Substitutions in a minibinder against mussel heat shock protein beta-11

The target was heat shock protein beta-11 from the mussel Mytilus galloprovincialis, possibly a single domain of it. Its site consisted mostly of beta strands, offering backbone hydrogen bonds alongside hydrophobic and charged side chains. The binder was a 66-residue miniprotein that met it with three strands, nearby loops and a helix. All structures were computed rather than measured, as was each verdict on whether binding rose, fell or held.

Target sequence: MMNMSKVELASCNVRKLILEKSTDSEPLNFEPIKEIEINSHDGQLQSEEINLGNVQAQHLRVVIDSAYDHFAAVYRLHVDGTAAH

Starting binder: PSERYEFLDGAVVVARDRDEPIRLTFGLDEPPSRPRVEGPDGEPDESLLDDEDVRAARELARRFLQ

Predicted structure:
């Protein structure tokens, strides 16, 4: 289990992104923690820094809810935090 | 003290023909793991991680980072 303080990611063509977490041992029963809308930049790579404070989780789910083009990509996902075990 | 974990060291490309969400699930256990990709119906769908699309998206992203 991990206490997350910050999530950093890079993306391309992602419009609406939702971060969700679960404390279950299986990747089930996810709860939303943050929803963001990323600005459009003609296929350019966007960098996002999302401060969570202190969110305990066993699983992190990144939801690409909508996009600006026929495809979207997530590149480099970093999570800052501490191990909780 | 806080630590930085890298869970994805590359592009994950999802093809979208319509307005349906794609979910990438990461286990936060050590060490970093490959994401679990689910389609709109919630079933695992490894085809959403097409290697050719990943390569194309990675090249596109690198070009625009210049």
């Amino acid at each position: 289990m991990m206490n997350m303080s910050k999530v950093e990611l890079a993306s391309c063509n992602v419009r609406k992104l939702i971060l969700e977490k679960s404390t279950d041992s299986e990747p089930l029963n996810f709860e939303p923690i943050k929803e963001i809308e990323i600005n459009s930049h003609d296929g350019q790579l966007q960098s996002e820094e999302i401060n969570l404070g202190n969110v305990q989780a066993q699983h992190l789910r990144v939801v690409i809810d909508s996009a600006y083009d026929h495809f979207a990509a997530v590149y480099r996902l970093h999570v800052d935090g501490t191990a909780a075990h | 003290p806080s630590e930085r974990y890298e869970f994805l060291d590359g592009a994950v490309v999802v093809a979208r023909d319509r307005d349906e969400p794609i979910r990438l699930t990461f286990g936060l256990d050590e060490p970093p793991s490959r994401p679990r990709v689910e389609g709109p119906d919630g079933e695992p769908d490894e085809s959403l991680l097409d290697d050719e699309d990943v390569r194309a998206a990675r090249e596109l992203a690198r070009r625009f980072l210049q």

Each trial made substitutions in the best binder so far, called the parent. Substituted residues always belong to the binder, and their contact partners to the target.

Trial 1 was Ile22→Arg/Leu24→Asn, in the third strand. Ile22 had paired, backbone to backbone, with target Ile64, while Leu24 paired with Val62 and rested against Val74. The predicted takeaway was that binding deteriorated sharply. No reliable bound arrangement emerged, perhaps because polar side chains suited this hydrophobic stretch poorly.

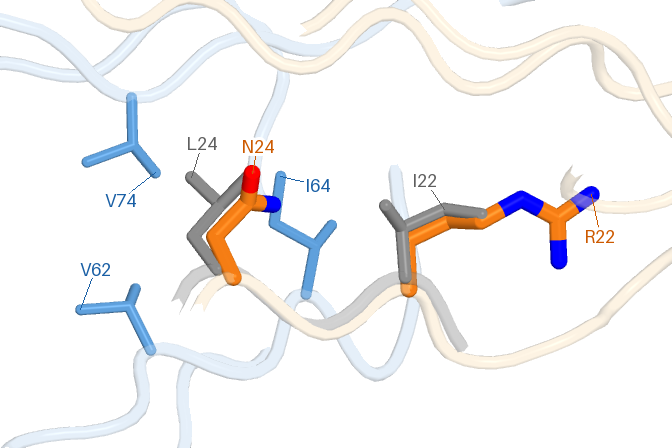
Ile22→Arg/Leu24→Asn, with old side chains in gray, new ones in orange, and target Val62, Ile64 and Val74 in blue. Each close-up shows one of several predicted models, with close polar atoms joined by dashes; the text counts only contacts that most of the models share.

Trial 2 was Ala11→Glu/Ala15→Pro/Ile22→Val. Loop residue Ala11 had grazed target Val74 and Tyr75, second-strand Ala15 had grazed His70 and Phe71, and Ile22 paired with Ile64. The variant was expected to bind more tightly, and became the parent. Glu11 now lay against target Tyr75, and the other two positions kept their contacts. Binder Arg16 gained contacts with target Asp65 and Ala67, although binder Leu8 lost a backbone bond. Proline may have stiffened the neighbouring backbone, but no substitution could be credited alone.

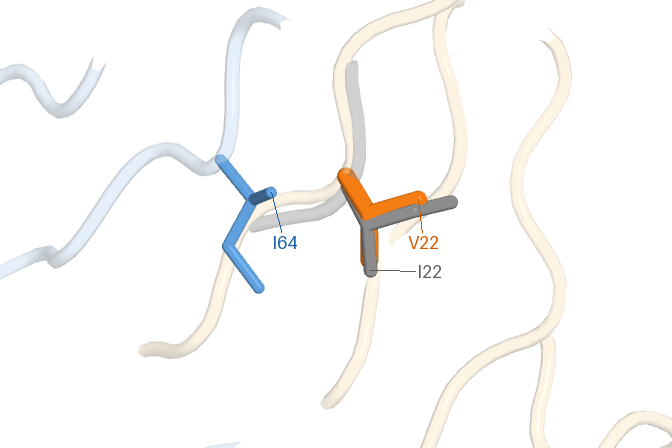
Ile22→Val beside target Ile64.

Trial 3 changed the binder by Glu11→Phe/Phe26→Ile/Leu65→Gln. Glu11 had touched target Tyr75, third-strand Phe26 paired with Leu60 and touched Leu77, and Leu65, near the C terminus, touched Arg76. What followed was a predicted impairment of binding. Phe11 added target Leu45 and Ala73, and Ile26 kept its partners, but Gln65 made no lasting contact. Lost hydrophobic bulk at 26 or 65 may have outweighed the new packing.

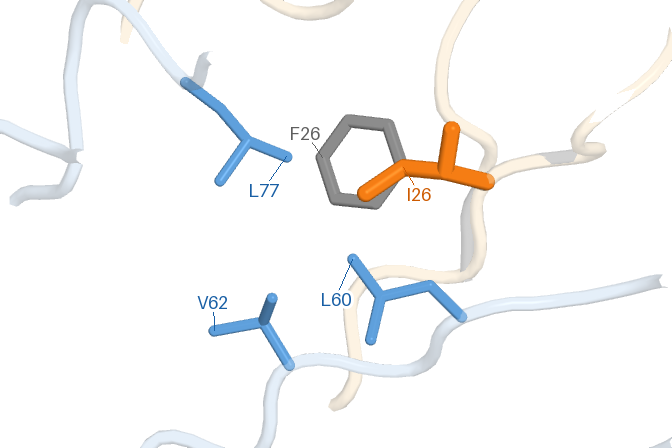
Phe26→Ile with target Leu60, Val62 and Leu77.

Trial 4 was Phe7→Tyr/Arg16→Leu. First-strand Phe7 had paired with target Leu77 and touched Met2 and Val79. Loop residue Arg16 lay across Ile64, Ala67, Phe71 and Ala72, bonding to the backbones of Asp65 and His70. The computed takeaway was that binding improved, and both substitutions were kept. Tyr7 held the same partners, while Leu16 retained only target Ile64, Ala67 and His70. Leucine plausibly covered that nonpolar patch without the cost of partly burying a charge, though Tyr7 may also have contributed.

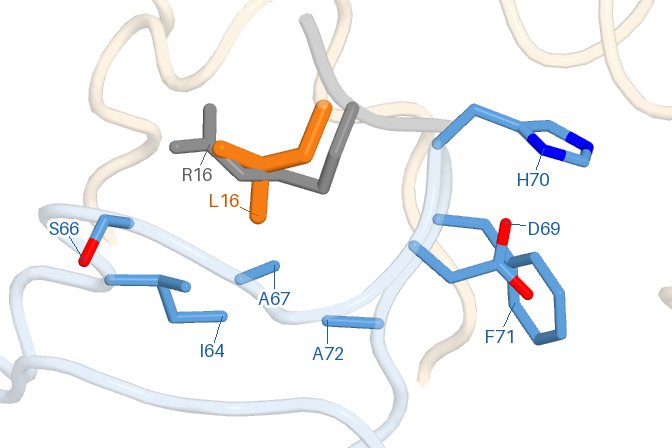
Arg16→Leu with target Ile64, Ala67, His70, Phe71 and Ala72.

Trial 5 was Glu6→Tyr/Val14→Ile/Leu28→Phe. First-strand Glu6 had touched target His78, and second-strand Val14 paired with Ala72. Loop residue Leu28 sat among Met2, Met4 and Ala57 through Leu60, bonding to the Gln58 backbone. The variant was expected to bind far less tightly than the parent, and could not be placed with confidence. A rigid ring may have overfilled the space around position 28.

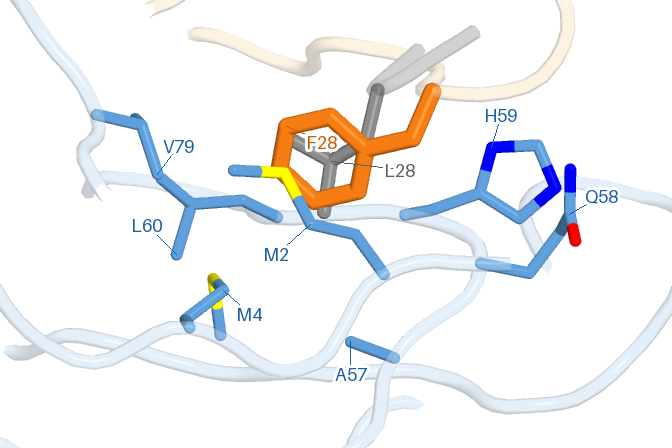
Leu28→Phe among target Met2, Met4, Ala57, Gln58, His59 and Leu60.

Trial 6 introduced Tyr5→Leu/Pro15→Ala. First-strand Tyr5 had paired with target Val79 and touched Met2, while Pro15 brushed His70 and Phe71. Impaired binding followed in the prediction. The contacts were unchanged and did not explain it, though the result fitted the idea that proline steadied the backbone.

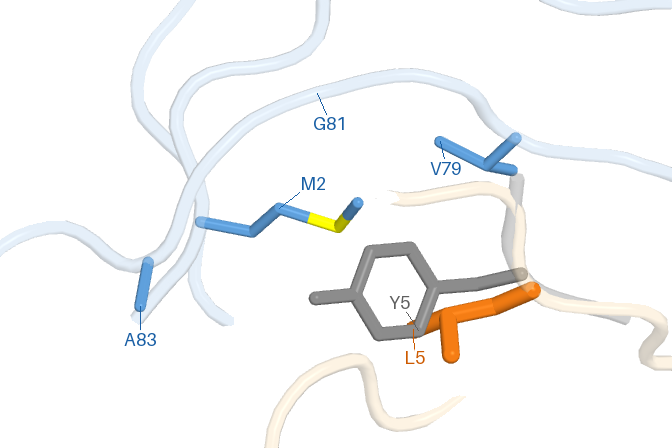
Tyr5→Leu with target Met2 and Val79.

Trial 7 was Arg4→Pro/Val12→Phe. First-strand Arg4 had formed salt bridges with target Glu8 and Asp80, touched His78 and sat near the like-charged Lys6. Second-strand Val12 paired with Val74. The upshot was a steep fall in predicted binding. Pro4 only skimmed target Val79 and Asp80, Phe12 kept its backbone bond, and the binder's helix lost contacts with target Cys12 and Tyr75. Proline removed the salt bridges and, lacking an amide hydrogen, probably disturbed the strand, while the bulk of Phe12 may have shifted the helix.

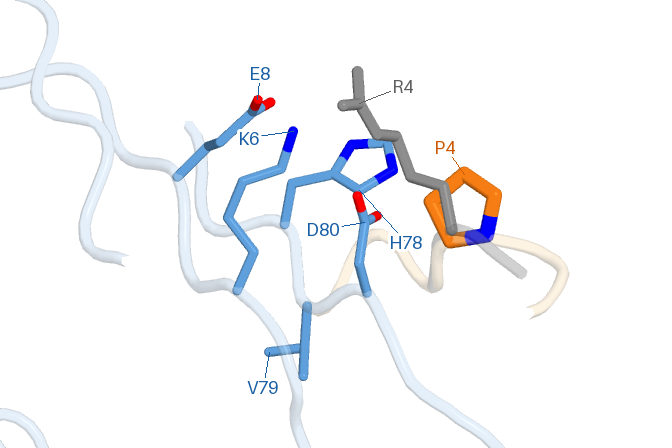
Arg4→Pro with target Lys6, Glu8, His78 and Asp80.

Trial 8 was Asp17→Glu/Phe64→Met. Loop residue Asp17 had no consistent partner, and Phe64, on the helix, touched target Ala10, Leu45 and Arg76. The variant was expected to bind about as well as the parent, which was retained. Glu17 brushed target His70, and Met64 kept only Leu45. A flexible hydrophobic side chain seemed able to stand in for the ring.

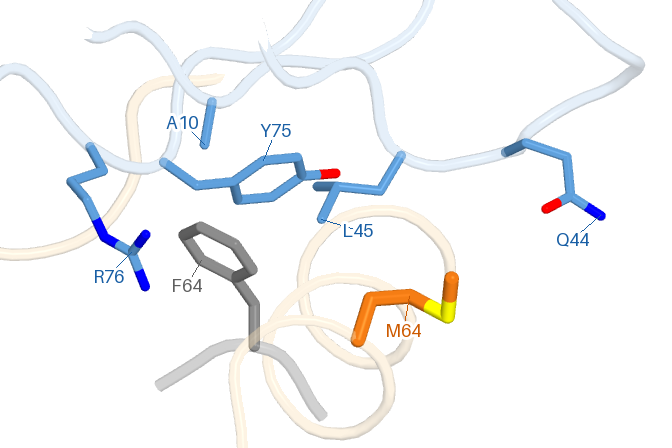
Phe64→Met with target Ala10, Leu45 and Arg76.

Trial 9 altered the third strand by Arg23→Lys/Thr25→Asp. Arg23 had lain against target Val63 and Arg61, despite the latter's matching charge, and Thr25 touched Phe30. The result was weaker modelled binding. Both positions kept their partners, and Asp25 even added a salt bridge to target Arg61. Aspartate favors strands less than threonine does, which may have cost more than the bridge returned.

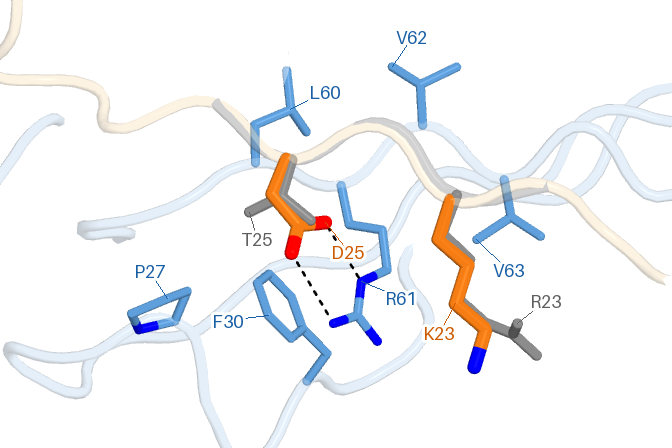
Arg23→Lys/Thr25→Asp with target Phe30, Arg61 and Val63.

Trial 10 was Leu8→Asp/Leu60→Val. Loop residue Leu8 had touched target Val74, Tyr75 and Arg76, and the binder's helical Leu60 touched Cys12, Gln44 and Tyr75. The predicted takeaway was that binding improved, and this became the parent. Asp8 formed a salt bridge with target Arg76 and a hydrogen bond with His78, while Val60 exchanged Gln44 for Leu45. Binder Pro1 and Glu3 also gained contacts at the target's C terminus. A carboxylate plausibly suited the arginine and histidine better than leucine had, though its effect was not separated from that of Val60.

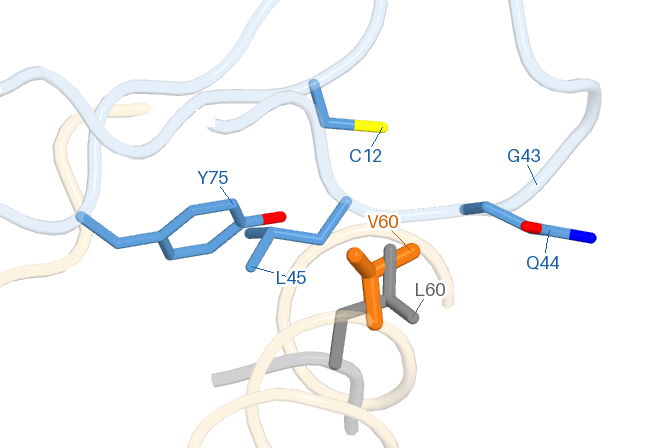
Leu60→Val with target Cys12, Gln44, Leu45 and Tyr75.

Trial 11 was Arg23→Trp/Asp29→Ile/Phe64→Val. Arg23 had touched target Arg61 and Val63, loop residue Asp29 touched Gln58 and bonded to the Met1 backbone, and Phe64 now rested on Gln44 and Leu45. The variant was expected to bind much more weakly than the parent. With no dependable model of the complex, the cause remained open, though isoleucine could not have made aspartate's side-chain hydrogen bond.

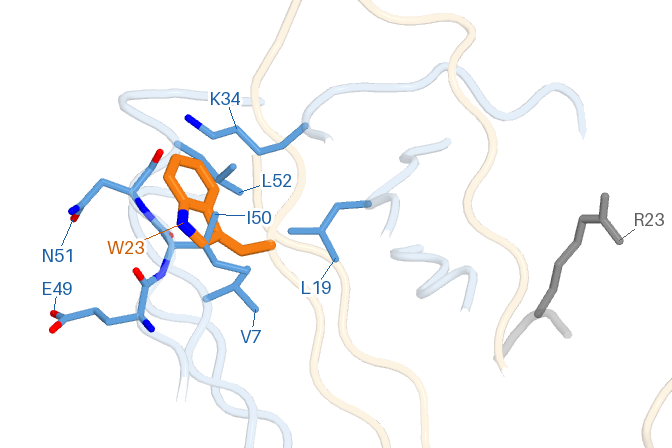
Arg23→Trp, with the variant laid onto the parent's pose and target Lys34, Glu49, Ile50 and Asn51 among the residues drawn.

Trial 12 made the substitutions Glu6→Trp/Asp19→Leu. Glu6 had touched target His78, and loop residue Asp19 scarcely reached Asp65. A large predicted impairment followed. Trp6 covered target Arg76 and His78, Leu19 found no steady partner, and binder Asp8 lost its hydrogen bond to His78. The indole may have crowded that polar cluster, or leucine may have destabilized its own loop.

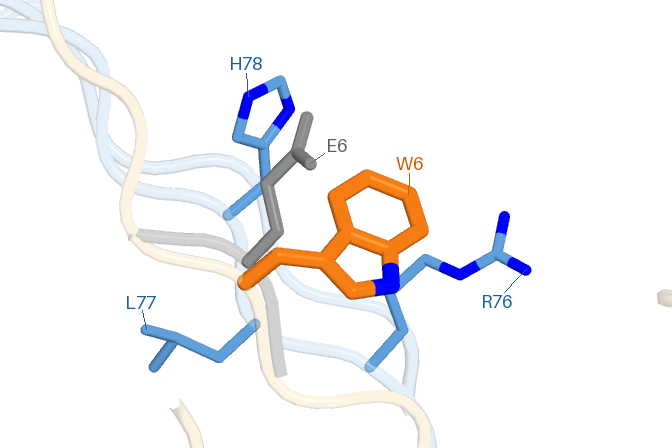
Glu6→Trp with target Arg76, Leu77 and His78.

Trial 13 was Glu6→Val/Val14→Met. Glu6 had rested on target His78, and Val14 both paired with and touched Ala72. The computed verdict was that binding deteriorated. Val6 still met target His78 and Met14 reached Ile64, but the bonds from binder Asp8 to target His78 and binder Pro1 to target Ala83 disappeared. Every replacement of Glu6 had removed a negative charge near target Arg76 and His78, a possible common cause.

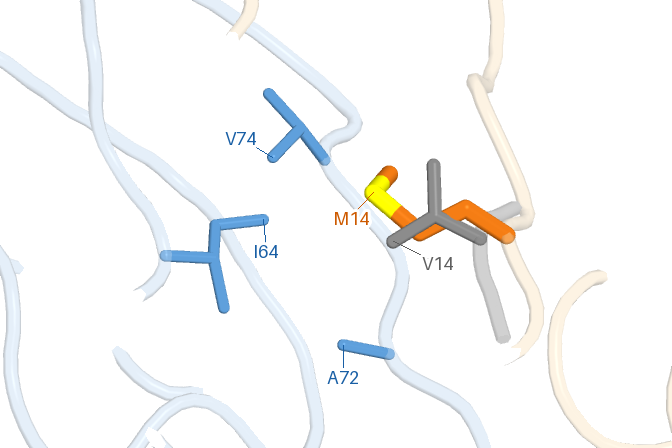
Val14→Met with target Ile64, Ala72 and Val74.

Trial 14 was Pro15→Phe/Phe26→Met/Phe64→Lys. Pro15 had grazed target His70 and Phe71, Phe26 paired with Leu60 and touched Val62 and Leu77, and Phe64 touched Gln44 and Leu45. The variant was predicted to bind far less tightly than the parent. Phe15 gained target Ala67 and a backbone bond to Phe71, and Lys64 kept its partners, but Met26 lost Val62 and the binder's N terminus shed contacts. Thinner packing at 26 and a charge beside target Leu45 were plausible costs.

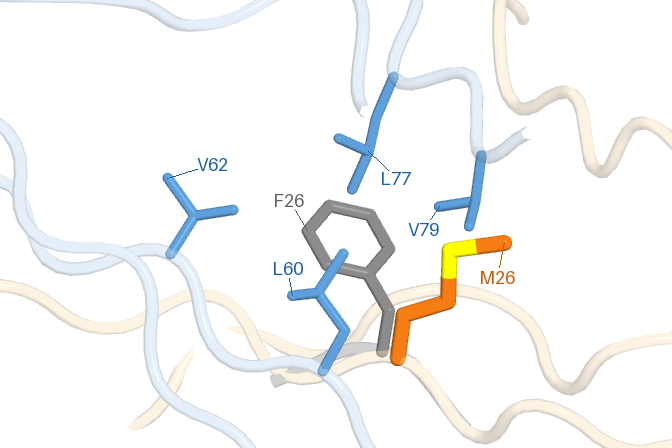
Phe26→Met with target Leu60, Val62, Leu77 and Val79.

Trial 15 changed the binder by Arg23→Ala/Phe26→Tyr/Val60→Ile. Arg23 had touched target Arg61 and Val63, Phe26 lay against Val62 and Leu77, and Val60 met Cys12, Leu45 and Tyr75. What followed was a severe loss of modelled binding. Ala23 lost target Val63, while Tyr26 and Ile60 kept their partners, and binder Pro1 and Asp8 again lost hydrogen bonds. These changes hardly explained so large a drop, though a hydroxyl among hydrophobic side chains may have been costly.

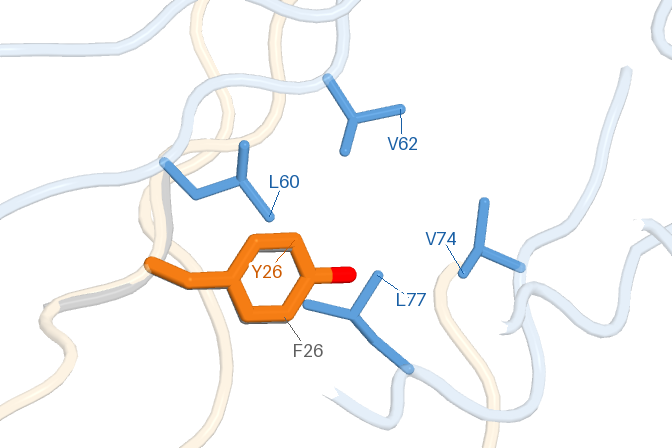
Phe26→Tyr with target Leu60, Val62, Val74 and Leu77.

Trial 16 was Tyr7→Lys/Phe26→Ile/Phe64→Tyr. Tyr7 had paired with target Leu77 and touched it and Arg76, Phe26 touched Val62 and Leu77, and Phe64 touched Gln44 and Leu45. The takeaway was that predicted binding deteriorated greatly. Lys7 lost steady contact, Ile26 traded packing on target Val62 for Leu60, and Tyr64 spread over Ala10, Leu45, Tyr75 and Arg76. Binder Pro1 and Glu3 also lost contacts, suggesting that the first strand had loosened.

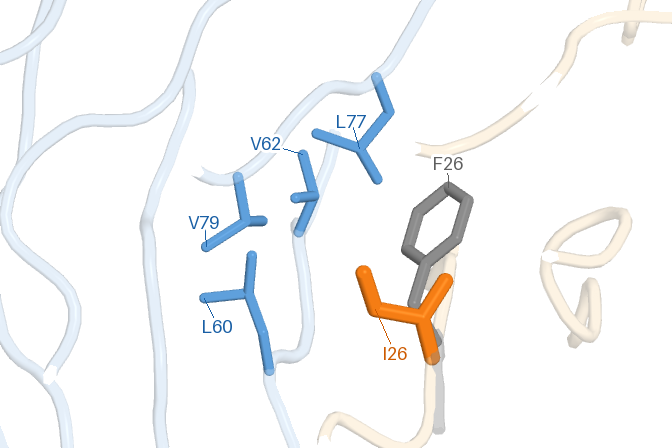
Phe26→Ile with target Leu60, Val62, Leu77 and Val79.

Trial 17 was Tyr5→His/Phe64→His. Tyr5 had paired with and leaned on target Val79, and Phe64 touched Gln44 and Leu45. The variant was expected to bind less tightly than the parent. His5 kept only its backbone bond, His64 kept only target Leu45, and binder Asp8 lost its hydrogen bond to target His78. The smaller, more polar rings probably covered these surfaces less well.

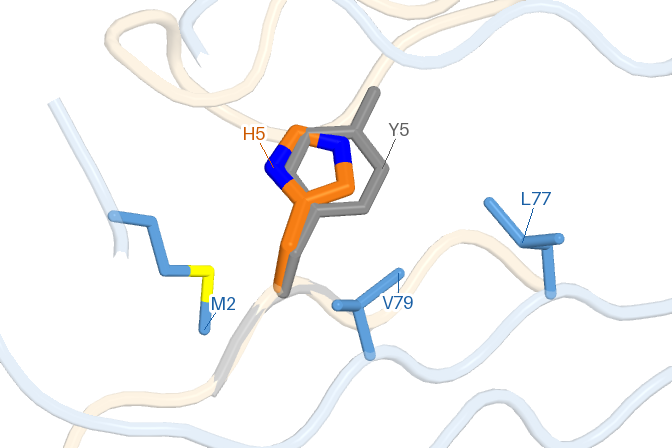
Tyr5→His with target Met2, Leu77 and Val79.

Trial 18 introduced Leu28→Glu/Val60→Phe/Leu65→Trp. Leu28 had nestled among target Met4 and Ala57 through Leu60, Val60 touched Cys12, Leu45 and Tyr75, and Leu65 touched Leu45 and Tyr75. A large impairment of computed binding followed, with no trustworthy placement on the target. A charge in the largely nonpolar recess around 28, or crowding by the two large rings, could have been responsible.

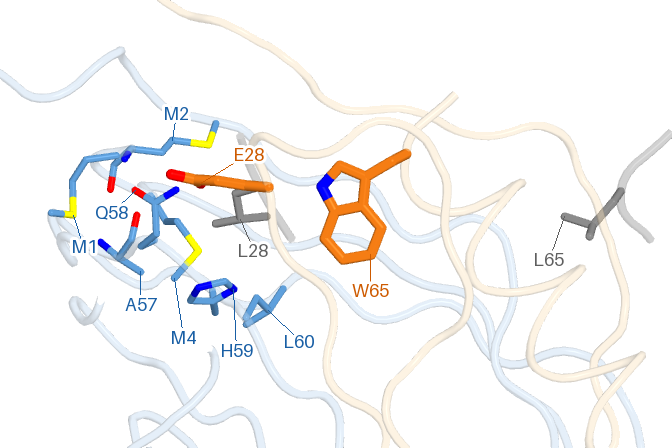
Leu28→Glu/Leu65→Trp, with target Met4, Ala57, Gln58, His59 and Leu60.

The best design was that of trial 10, carrying Phe7→Tyr/Leu8→Asp/Ala11→Glu/Ala15→Pro/Arg16→Leu/Ile22→Val/Leu60→Val. It was predicted to bind far better than the starting binder, with a confidently modelled interface.

Final binder: PSERYEYDDGEVVVPLDRDEPVRLTFGLDEPPSRPRVEGPDGEPDESLLDDEDVRAAREVARRFLQ

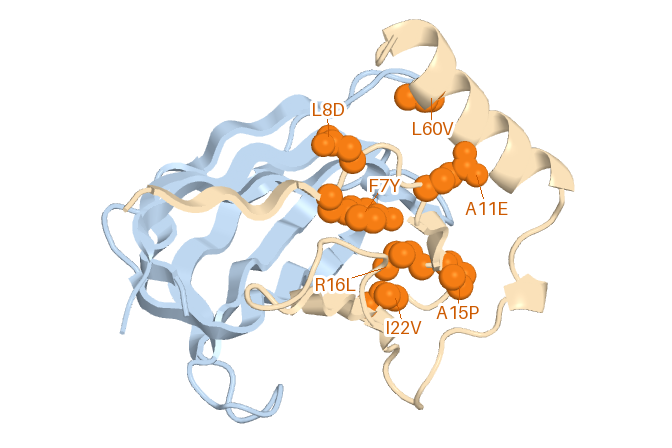
The whole final complex, with the target pale blue, the binder pale orange and side chains that differ from the start as orange spheres.

The predictions favored a binder that paired backbones with the target's strands, through binder positions 3, 5 and 7, then 12 and 14, then 22, 24 and 26. Side-chain preferences were less certain, since no substitution was tried alone. Hydrophobic packing came from binder Leu16 on target Ile64 and Ala67, Leu24 on Val74, Phe26 on Val62 and Leu77, and Leu28 beside Met4. On the binder's helix, valine at 60 and phenylalanine or methionine at 64 suited the surface around target Leu45. Charge was favored where it had a partner, with binder Arg4 at target Asp80, and binder Glu6 and Asp8 by target His78 and Arg76. Tyrosines at binder positions 5 and 7, Pro15 and Arg23 also appeared worth keeping.

The predictions disfavored binders with proline at 4, lysine at 7, polar residues at 24 or 28, hydrophobic replacements for Glu6, larger side chains at 14, 28 or 60, or any tested replacement of Phe26. Added contacts were a poor guide on their own, and were best sought without disturbing the strand pairing.